# Editing a minibinder against a putative pre-16S rRNA nuclease

The target was a putative pre-16S rRNA nuclease from Actinomycetota.

Target sequence: MRCLGLDLGAKRIGVALCDPDERVATPLQVVNRSKTKHDDYVAIRRVVEEYEAQAVVVGLPLNMSGKATAAAQSAMAEAEQLRSVLSVISVPVYVHDERLTTVSADRSLMEMQMKADARRRVVDKVAAAVMLQGFIDHRRNTSDRT

Starting binder sequence: NERIKRKLKEAIEKLDEDDLEEAERLIEEIIREIEEADSPFFKSLARYLRVNLRRFRRKGRRAGKDDLMEALQGALFYMEAREKAQ

In silico complex, binder last:
């Protein structure tokens, strides 16, 4: 399934895409937050249509005990609203537990002499890719008869 | 992999110097090299670079420079992040 992965941030939404065979996720783009969350979801629907994604995956920032933090509750609420917006094109929304997924700027990214906002956008879309990679890896492992 | 990262850095330098034709040529060269690799990761990276190069050409070369720069830096960072994860 060609999946679009979303890292729902306060100011930006990181976006990643995987291949139809669910082998590799890659960073795709960033969607800047609009004045309304509905406009954010319409922008995401346009990305889904452009890349012919068959599903969307939203990362949930749960704590290590699996309890929903305020950020995780917000992400779940947004996933439900996004599901309503994407229902018009029949694209399902999945959620993925990203407790073991961590992406942060490191020394190599700082050495590229990036502007701070560009660095944050790069981190956001790579975080979406790492999350989406975790999702498709999990699906492949649970689909194996081994 | 070190060769591909070095070519990405070279393309970033040419783009920063406003040598847009040479930057595009280097990106096309990178794409050709990595899509010929028998690697699902490199094939996906090639698609990512192609999408961003196409978007750059559509947006107009001057207006799209910063977005293309970010895409190249993102590719380099993702290669390094993936290597650390393995």
């Amino acid at each position: 399934m060609r999946c679009l992965g979303l890292d729902l941030g306060a100011k930006r939404i990181g976006v990643a895409l995987c291949d139809p065979d669910e082998r590799v996720a890659t960073p795709l783009q960033v969607v800047n937050r609009s004045k309304t969350k509905h406009d954010d979801y319409v922008a995401i629907r346009r990305v889904v249509e452009e890349y012919e994604a068959q599903a969307v995956v939203v990362g949930l920032p749960l704590n290590m005990s699996g309890k929903a933090t305020a950020a995780a509750q917000s992400a779940m609420a947004e996933a439900e609203q996004l599901r309503s917006v994407l229902s018009v094109i029949s694209v399902p929304v999945y959620v993925h537990d990203e407790r073991l997924t961590t992406v942060s700027a490191d020394r190599s990214l700082m050495e590229m002499q990036m502007k701070a906002d560009a660095r944050r956008r790069v981190v956001d879309k790579v975080a979406a890719a790492v999350m989406l990679q975790g999702f498709i890896d999990h699906r492949r492992n649970t689909s194996d008869r081994t | 992999n070190e060769r591909i990262k070095r070519k990405l850095k070279e393309a970033i330098e040419k783009l920063d110097e406003d040598d847009l034709e040479e930057a595009e040529r280097l990106i096309e060269e990178i794409i050709r090299e990595i899509e010929e690799a028998d690697s699902p990761f490199f094939k996906s990276l090639a698609r990512y670079l192609r999408v961003n190069l196409r978007r750059f050409r559509r947006k107009g070369r001057r207006a799209g420079k910063d977005d293309l720069m970010e895409a190249l830096q993102g590719a380099l960072f993702y290669m390094e992040a993936r290597e650390k994860a393995q």

All structures and binding effects here were predicted, and none was measured.

## Binder helices 3 and 4

Swapping in E70L and K84I gave a weaker predicted binder than the starting design, which remained the incumbent (the best design so far). Both edits replaced charged side chains on helix 4 with hydrophobic ones. Neither design could be placed reliably on the target, so no contacts explained the decline.

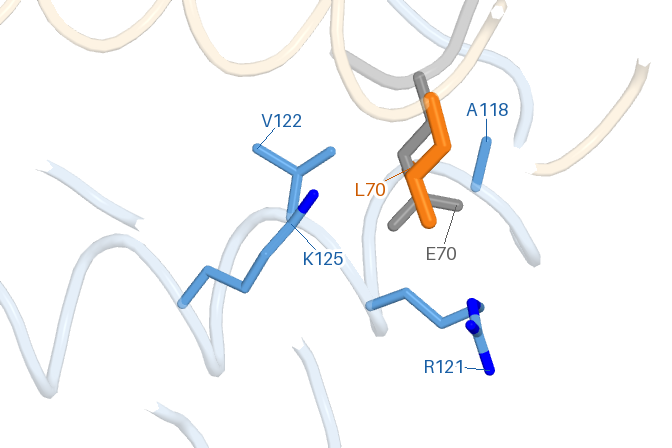
E70L beside target Ala118, Arg121, Val122 and Lys125, with the old side chain in gray, the new one in orange and target residues in blue. In every panel, a dashed line is a polar contact in that particular model; the description keeps to bonds found in a majority of the models.

E70V alone was likely detrimental to binding, relative to the incumbent. The binding geometry again stayed unresolved. Two setbacks with hydrophobic residues at position 70 suggested that the glutamate was useful, although only this variant tested it in isolation.

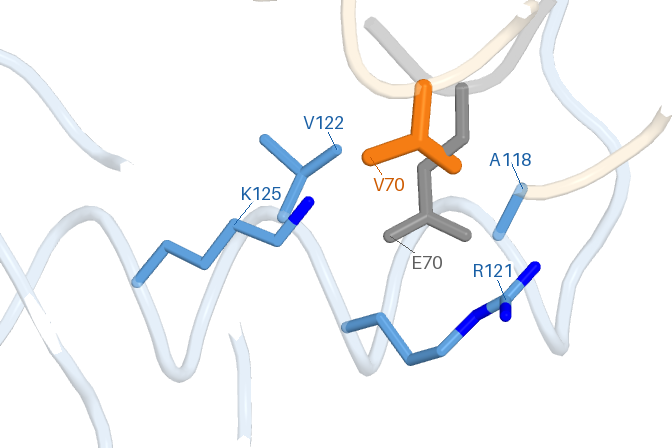
E70V with target Ala118, Arg121, Val122 and Lys125.

P40H with V51R, both on helix 3, registered as a predicted improvement and became the incumbent. The binder now had a defined position on the target: His40 lay against target Arg23 and hydrogen-bonded to it, while Arg51 grazed target Leu28. Histidine offers polar atoms that a proline side chain lacks, which may have helped, but the two edits were not separated.

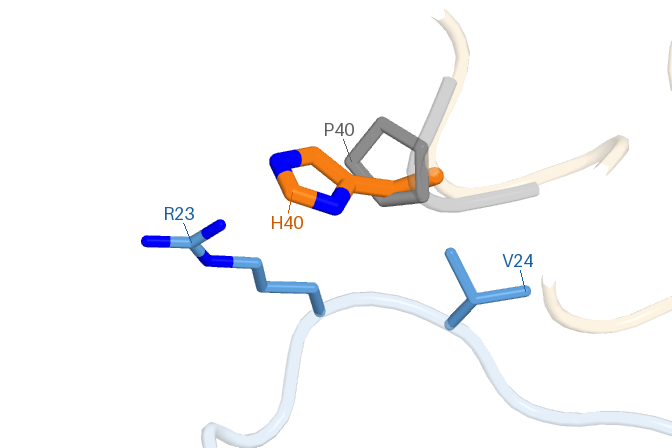
P40H near target Arg23 and Val24.

The F77Q variant was dropped, as it was expected to bind worse. Phe77 on helix 4 had nestled among target Ala105, Leu109, Val122 and Val126, and with glutamine there the complex became uncertain again. A polar amide was probably a poor match for that nonpolar patch.

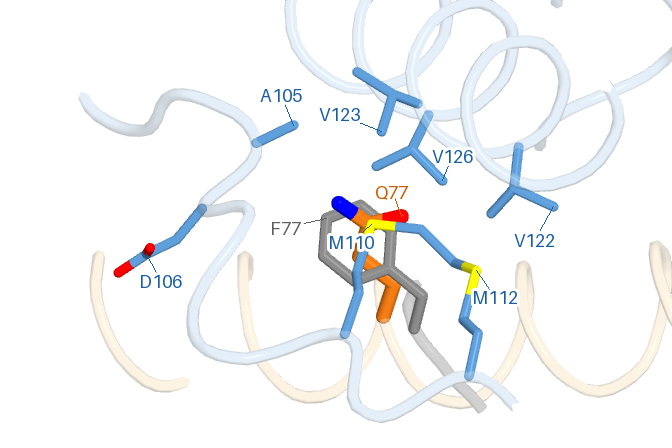
F77Q among target residues including Ala105, Val122, Val123 and Val126.

Introducing L45M, R51H, E80K and A85E together weakened predicted binding. Of the original residues, only Arg51 had kept even light contact with the target, at Leu28. Leu45 on helix 3 and Glu80 and Ala85 on helix 4 had no consistent partners. The variant had no dependable binding geometry, so the contacts could not identify a culprit.

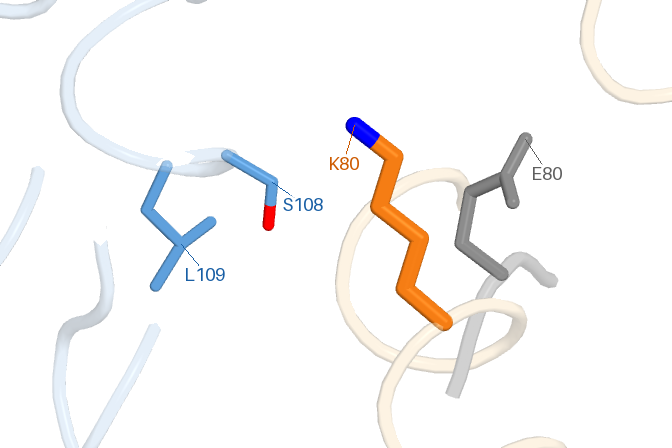
E80K with target Ser108 and Leu109.

## The middle and end of helix 4

Q73A with F77L was likely beneficial for binding, and both edits were carried forward. Gln73 had rested on target Met114, whereas Ala73 met both Met114 and Val122. Leu77 kept the phenylalanine's contacts with target Ala105 and Val126, exchanging Leu109 and Val122 for Val123.

Elsewhere, binder Phe41 picked up target Val24, and binder Glu70 gained target Ala118 while losing a salt bridge to Lys125. The smaller nonpolar pair may have let the helix settle more snugly, though neither edit could be credited alone.

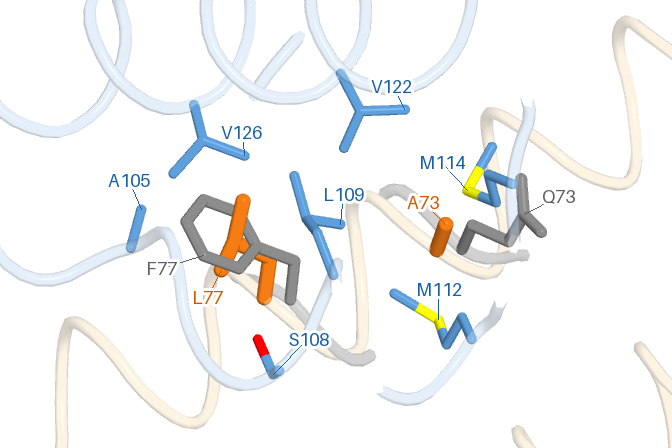
F77L and Q73A facing target residues including Ala105, Leu109, Met114, Val122 and Val126.

A81V came in as a computed improvement on the incumbent and was kept. Ala81 had only brushed target Val130, while valine made firmer contact with target Val103. The extra hydrophobic bulk apparently outweighed the loss of packing between binder Phe41 and target Val24, and between binder Tyr78 and target Thr26.

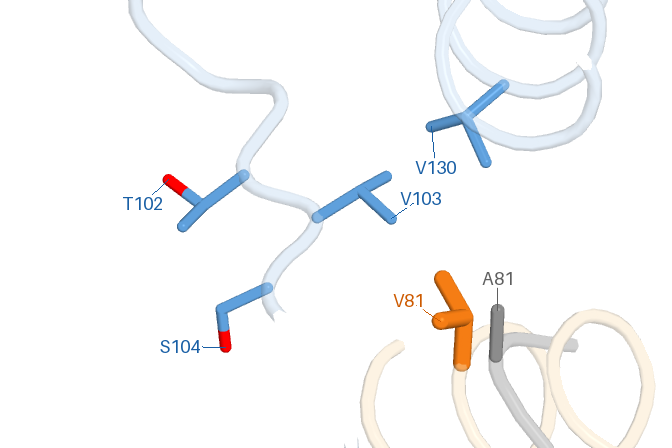
A81V with target Thr102, Val103, Ser104 and Val130.

The variant with I12L and Y78F was discarded for worse predicted binding. Position 12 on helix 1 met target Met112 with either side chain. Tyr78 had hydrogen-bonded to the backbone of target Ala25 while lying against Ala25, Pro27, Val126, Ala129 and Val130. Phenylalanine retained most of that packing, trading Val130 for Thr26, but had no hydroxyl for the hydrogen bond. That loss was a plausible cause, although I12L could have contributed.

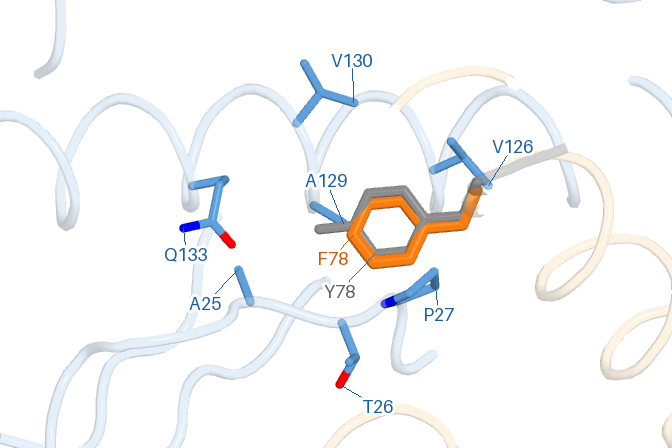
Y78F amid target residues including Ala25, Thr26, Pro27, Val126, Ala129 and Val130.

Substituting E80M left the binder about equally good in the prediction, so the incumbent stayed. Glu80 had sat near the like charge of target Asp106, and methionine removed that pairing but only skimmed target Ser108. Relieving the presumed repulsion in this way brought no clear benefit.

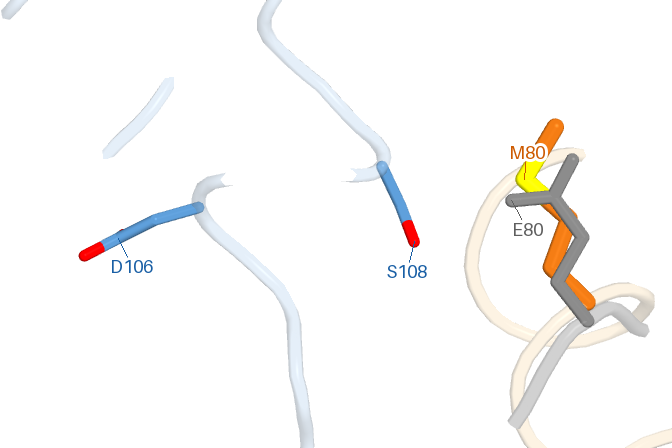
E80M beside target Asp106 and Ser108.

## Around target Val24 and Pro27

The combination of S44D, Y48M, A73M and Y78V was predicted to be severely detrimental to binding. On helix 3, Ser44 had contacted target Val24, and Tyr48 had covered target Thr26 and Pro27. On helix 4, Ala73 had fitted against target Met114 and Val122, and Tyr78 had supplied its hydrogen bond and broad packing.

The variant could no longer be docked with confidence. Removing two aromatic rings, adding a charge beside a valine and enlarging a small contact residue could each have hurt.

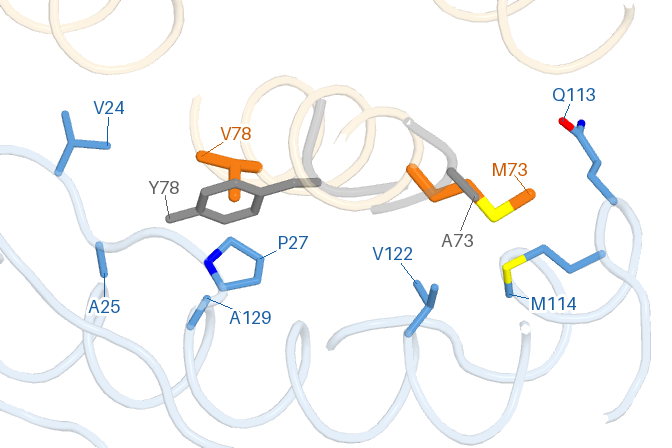
Y78V and A73M with target residues including Ala25, Pro27, Met114, Val122 and Ala129.

S44A marked a predicted advance and became the incumbent. Alanine sat against target Val24 as serine had, and binder Arg51 gained a hydrogen bond to the backbone of target Pro27. A methyl group probably suited the valine better, since covering a hydroxyl costs some of its interactions with water.

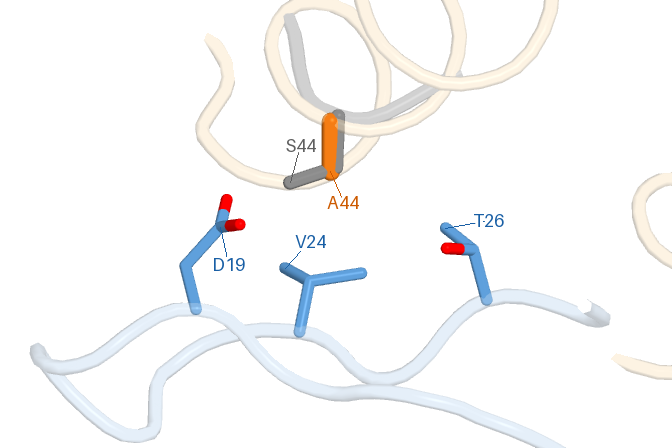
S44A near target Asp19, Val24 and Thr26.

The A44G variant brought no clear gain or loss in modelled binding, and Ala44 was retained. Glycine made only glancing contact with target Val24 and Thr26. Its tolerance suggested that the earlier gain owed more to removing the serine hydroxyl than to packing by the methyl group.

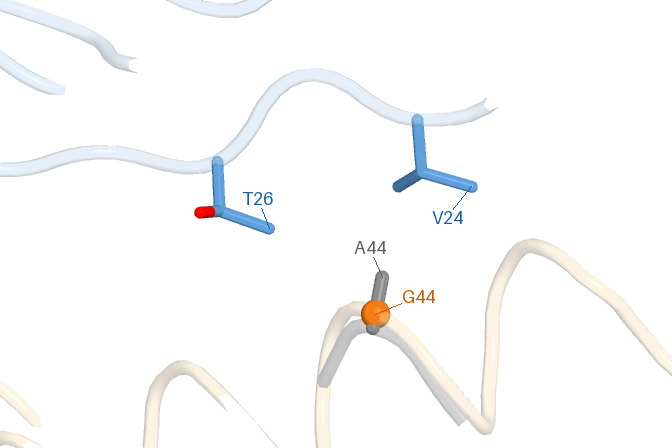
A44G beside target Val24 and Thr26.

Putting in G74A made for a stronger predicted binder, and the edit was adopted. Gly74 on helix 4 had scarcely reached target Val122 and Val126, whereas alanine rested against target Pro27. The added methyl may have filled a small gap, and alanine also favors a helix more than glycine does.

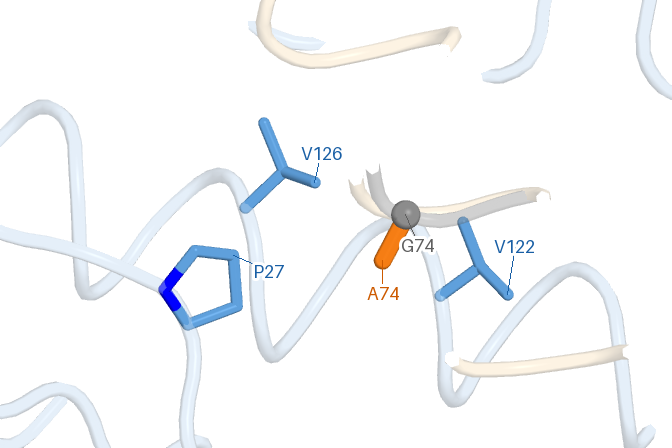
G74A with target Pro27, Val122 and Val126.

## The rim and center of the interface

I34M, N52E, D66Q and E80K were together likely to benefit binding, and all four joined the incumbent. Position 34 on helix 2 had no lasting target contact before or after. Positions 52 and 66 had also lacked partners, but Glu52 on helix 3 now grazed target Leu28, and Gln66 on helix 4 brushed target Met114, Ala118 and Arg121.

Lys80 lay against target Asp106, replacing a like-charge pairing with an opposite one. That was an appealing explanation, but E80K was never tested alone and had also appeared in an earlier losing combination. The gain came despite binder Tyr48 losing target Thr26 and binder Glu70 losing its salt bridge to target Lys125, a contact that came and went between designs.

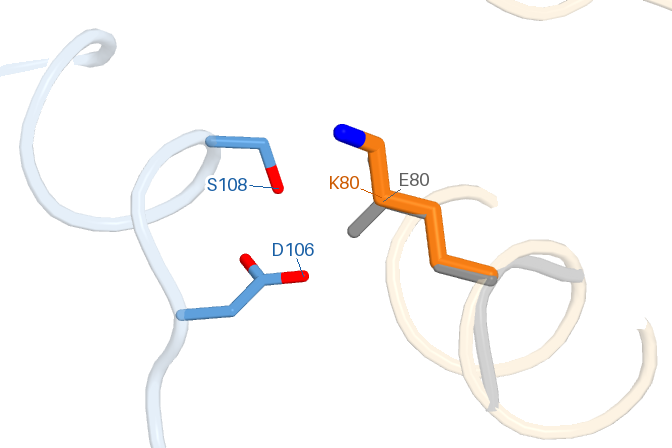
E80K next to target Asp106 and Ser108.

R55Y registered essentially no change in predicted binding and was not kept. Arg55 on helix 3 had hydrogen-bonded to target Tyr51, and tyrosine bonded to both target Glu50 and Tyr51. The added bond may simply have replaced one with water.

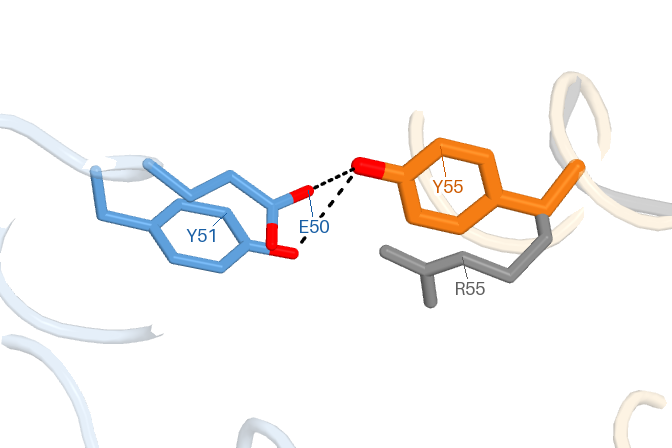
R55Y with target Glu50 and Tyr51.

The L76I variant was expected to bind about as well as the incumbent, so Leu76 stayed on helix 4. Leucine had lightly touched target Ser108 and Met112. Isoleucine engaged Met112 more fully, but binder Ala74 lost its contact with target Pro27, and the two changes may have cancelled.

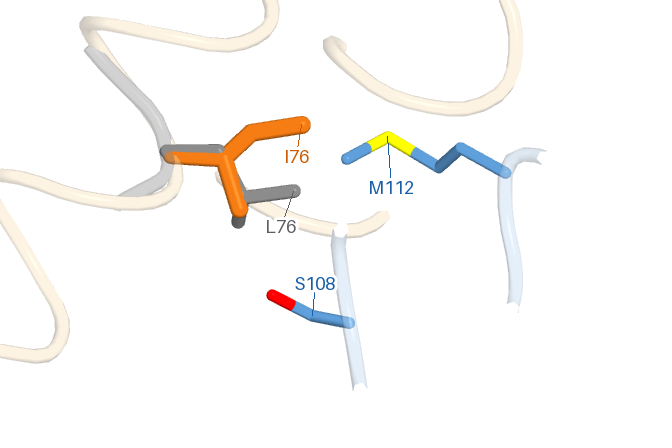
L76I near target Ser108 and Met112.

Swapping in V81I left computed binding about level, and valine was retained. By this stage Val81 made only marginal contact with target Val103, Val126 and Val130. Isoleucine sat more firmly on Val103 and Val130, and binder Leu77 gained target Asp106. The contacts did not explain why this closer fit brought no gain.

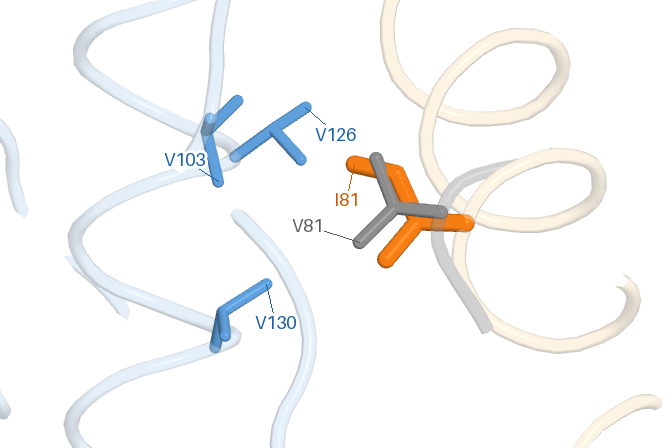
V81I with target Val103, Val126 and Val130.

Y78K was likely detrimental to binding and was rejected. Lysine still reached target Val126 and Ala129, but lost the tyrosine's backbone hydrogen bond and its packing against Ala25, Pro27 and Val130. A new contact between binder Ala74 and target Lys125 did not compensate. A flexible, charged chain was probably a poor substitute for a hydroxyl-bearing ring in this largely nonpolar site.

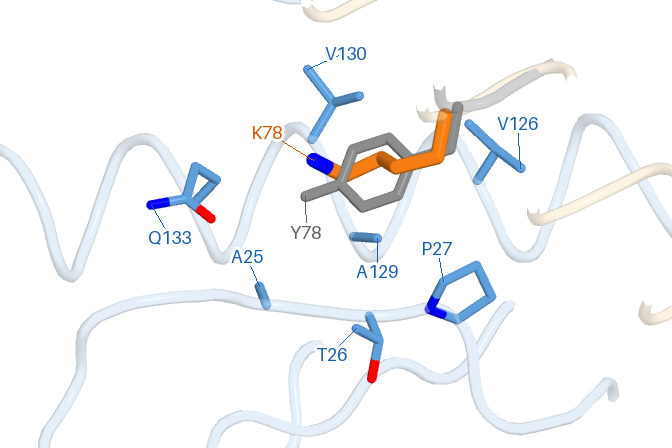
Y78K among target residues including Ala25, Pro27, Val126, Ala129 and Val130.

## The interface as a whole

The best design carried I34M, P40H, S44A, V51R, N52E, D66Q, Q73A, G74A, F77L, E80K and A81V. It was predicted to bind far better than the start, with a confidently modelled interface.

Final binder sequence: NERIKRKLKEAIEKLDEDDLEEAERLIEEIIREMEEADSHFFKALARYLRRELRRFRRKGRRAGKQDLMEALAAALLYMKVREKAQ

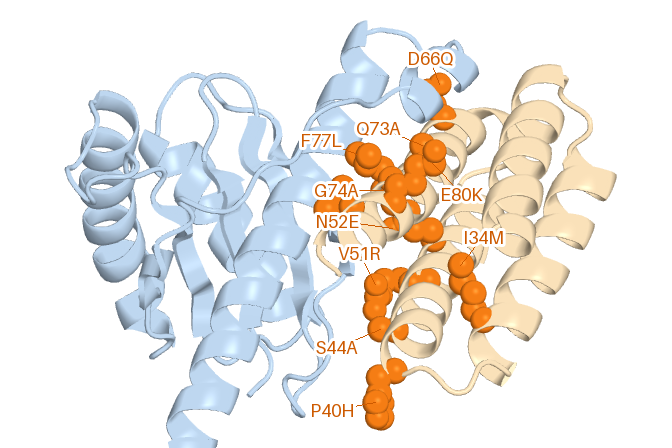
The final complex, with the target in pale blue, the binder in pale orange and side chains that differ from the start as orange spheres.

The predictions favored a binder whose helix 4 presented a nonpolar face to the target helix bearing Val122, Val126 and Val130. Tyrosine was preferred at binder position 78, where it combined broad packing with a hydrogen bond to the target Ala25 backbone. Every variant that replaced it fared worse. Position 77 called for a hydrophobe such as leucine, alanine suited positions 73 and 74, and valine or isoleucine served at 81. From helix 1, Ile12 added contact with target Met112.

On helix 3, the favored design had His40 against target Arg23, Ala44 against target Val24 (glycine did about as well), and Tyr48 over target Pro27 and Leu28. Charged residues completed the interface: binder Arg47 and Glu70 formed salt bridges to target Asp19 and Arg121 respectively, binder Lys80 met target Asp106, and binder Arg51 and Arg55 contacted target Tyr51.

The predictions argued against making binder position 77 polar, replacing Tyr78, or exchanging Glu70 for a hydrophobe. They also gave little reason to chase extra contacts at positions 55 and 76, where an added hydrogen bond or closer packing left expected binding about the same.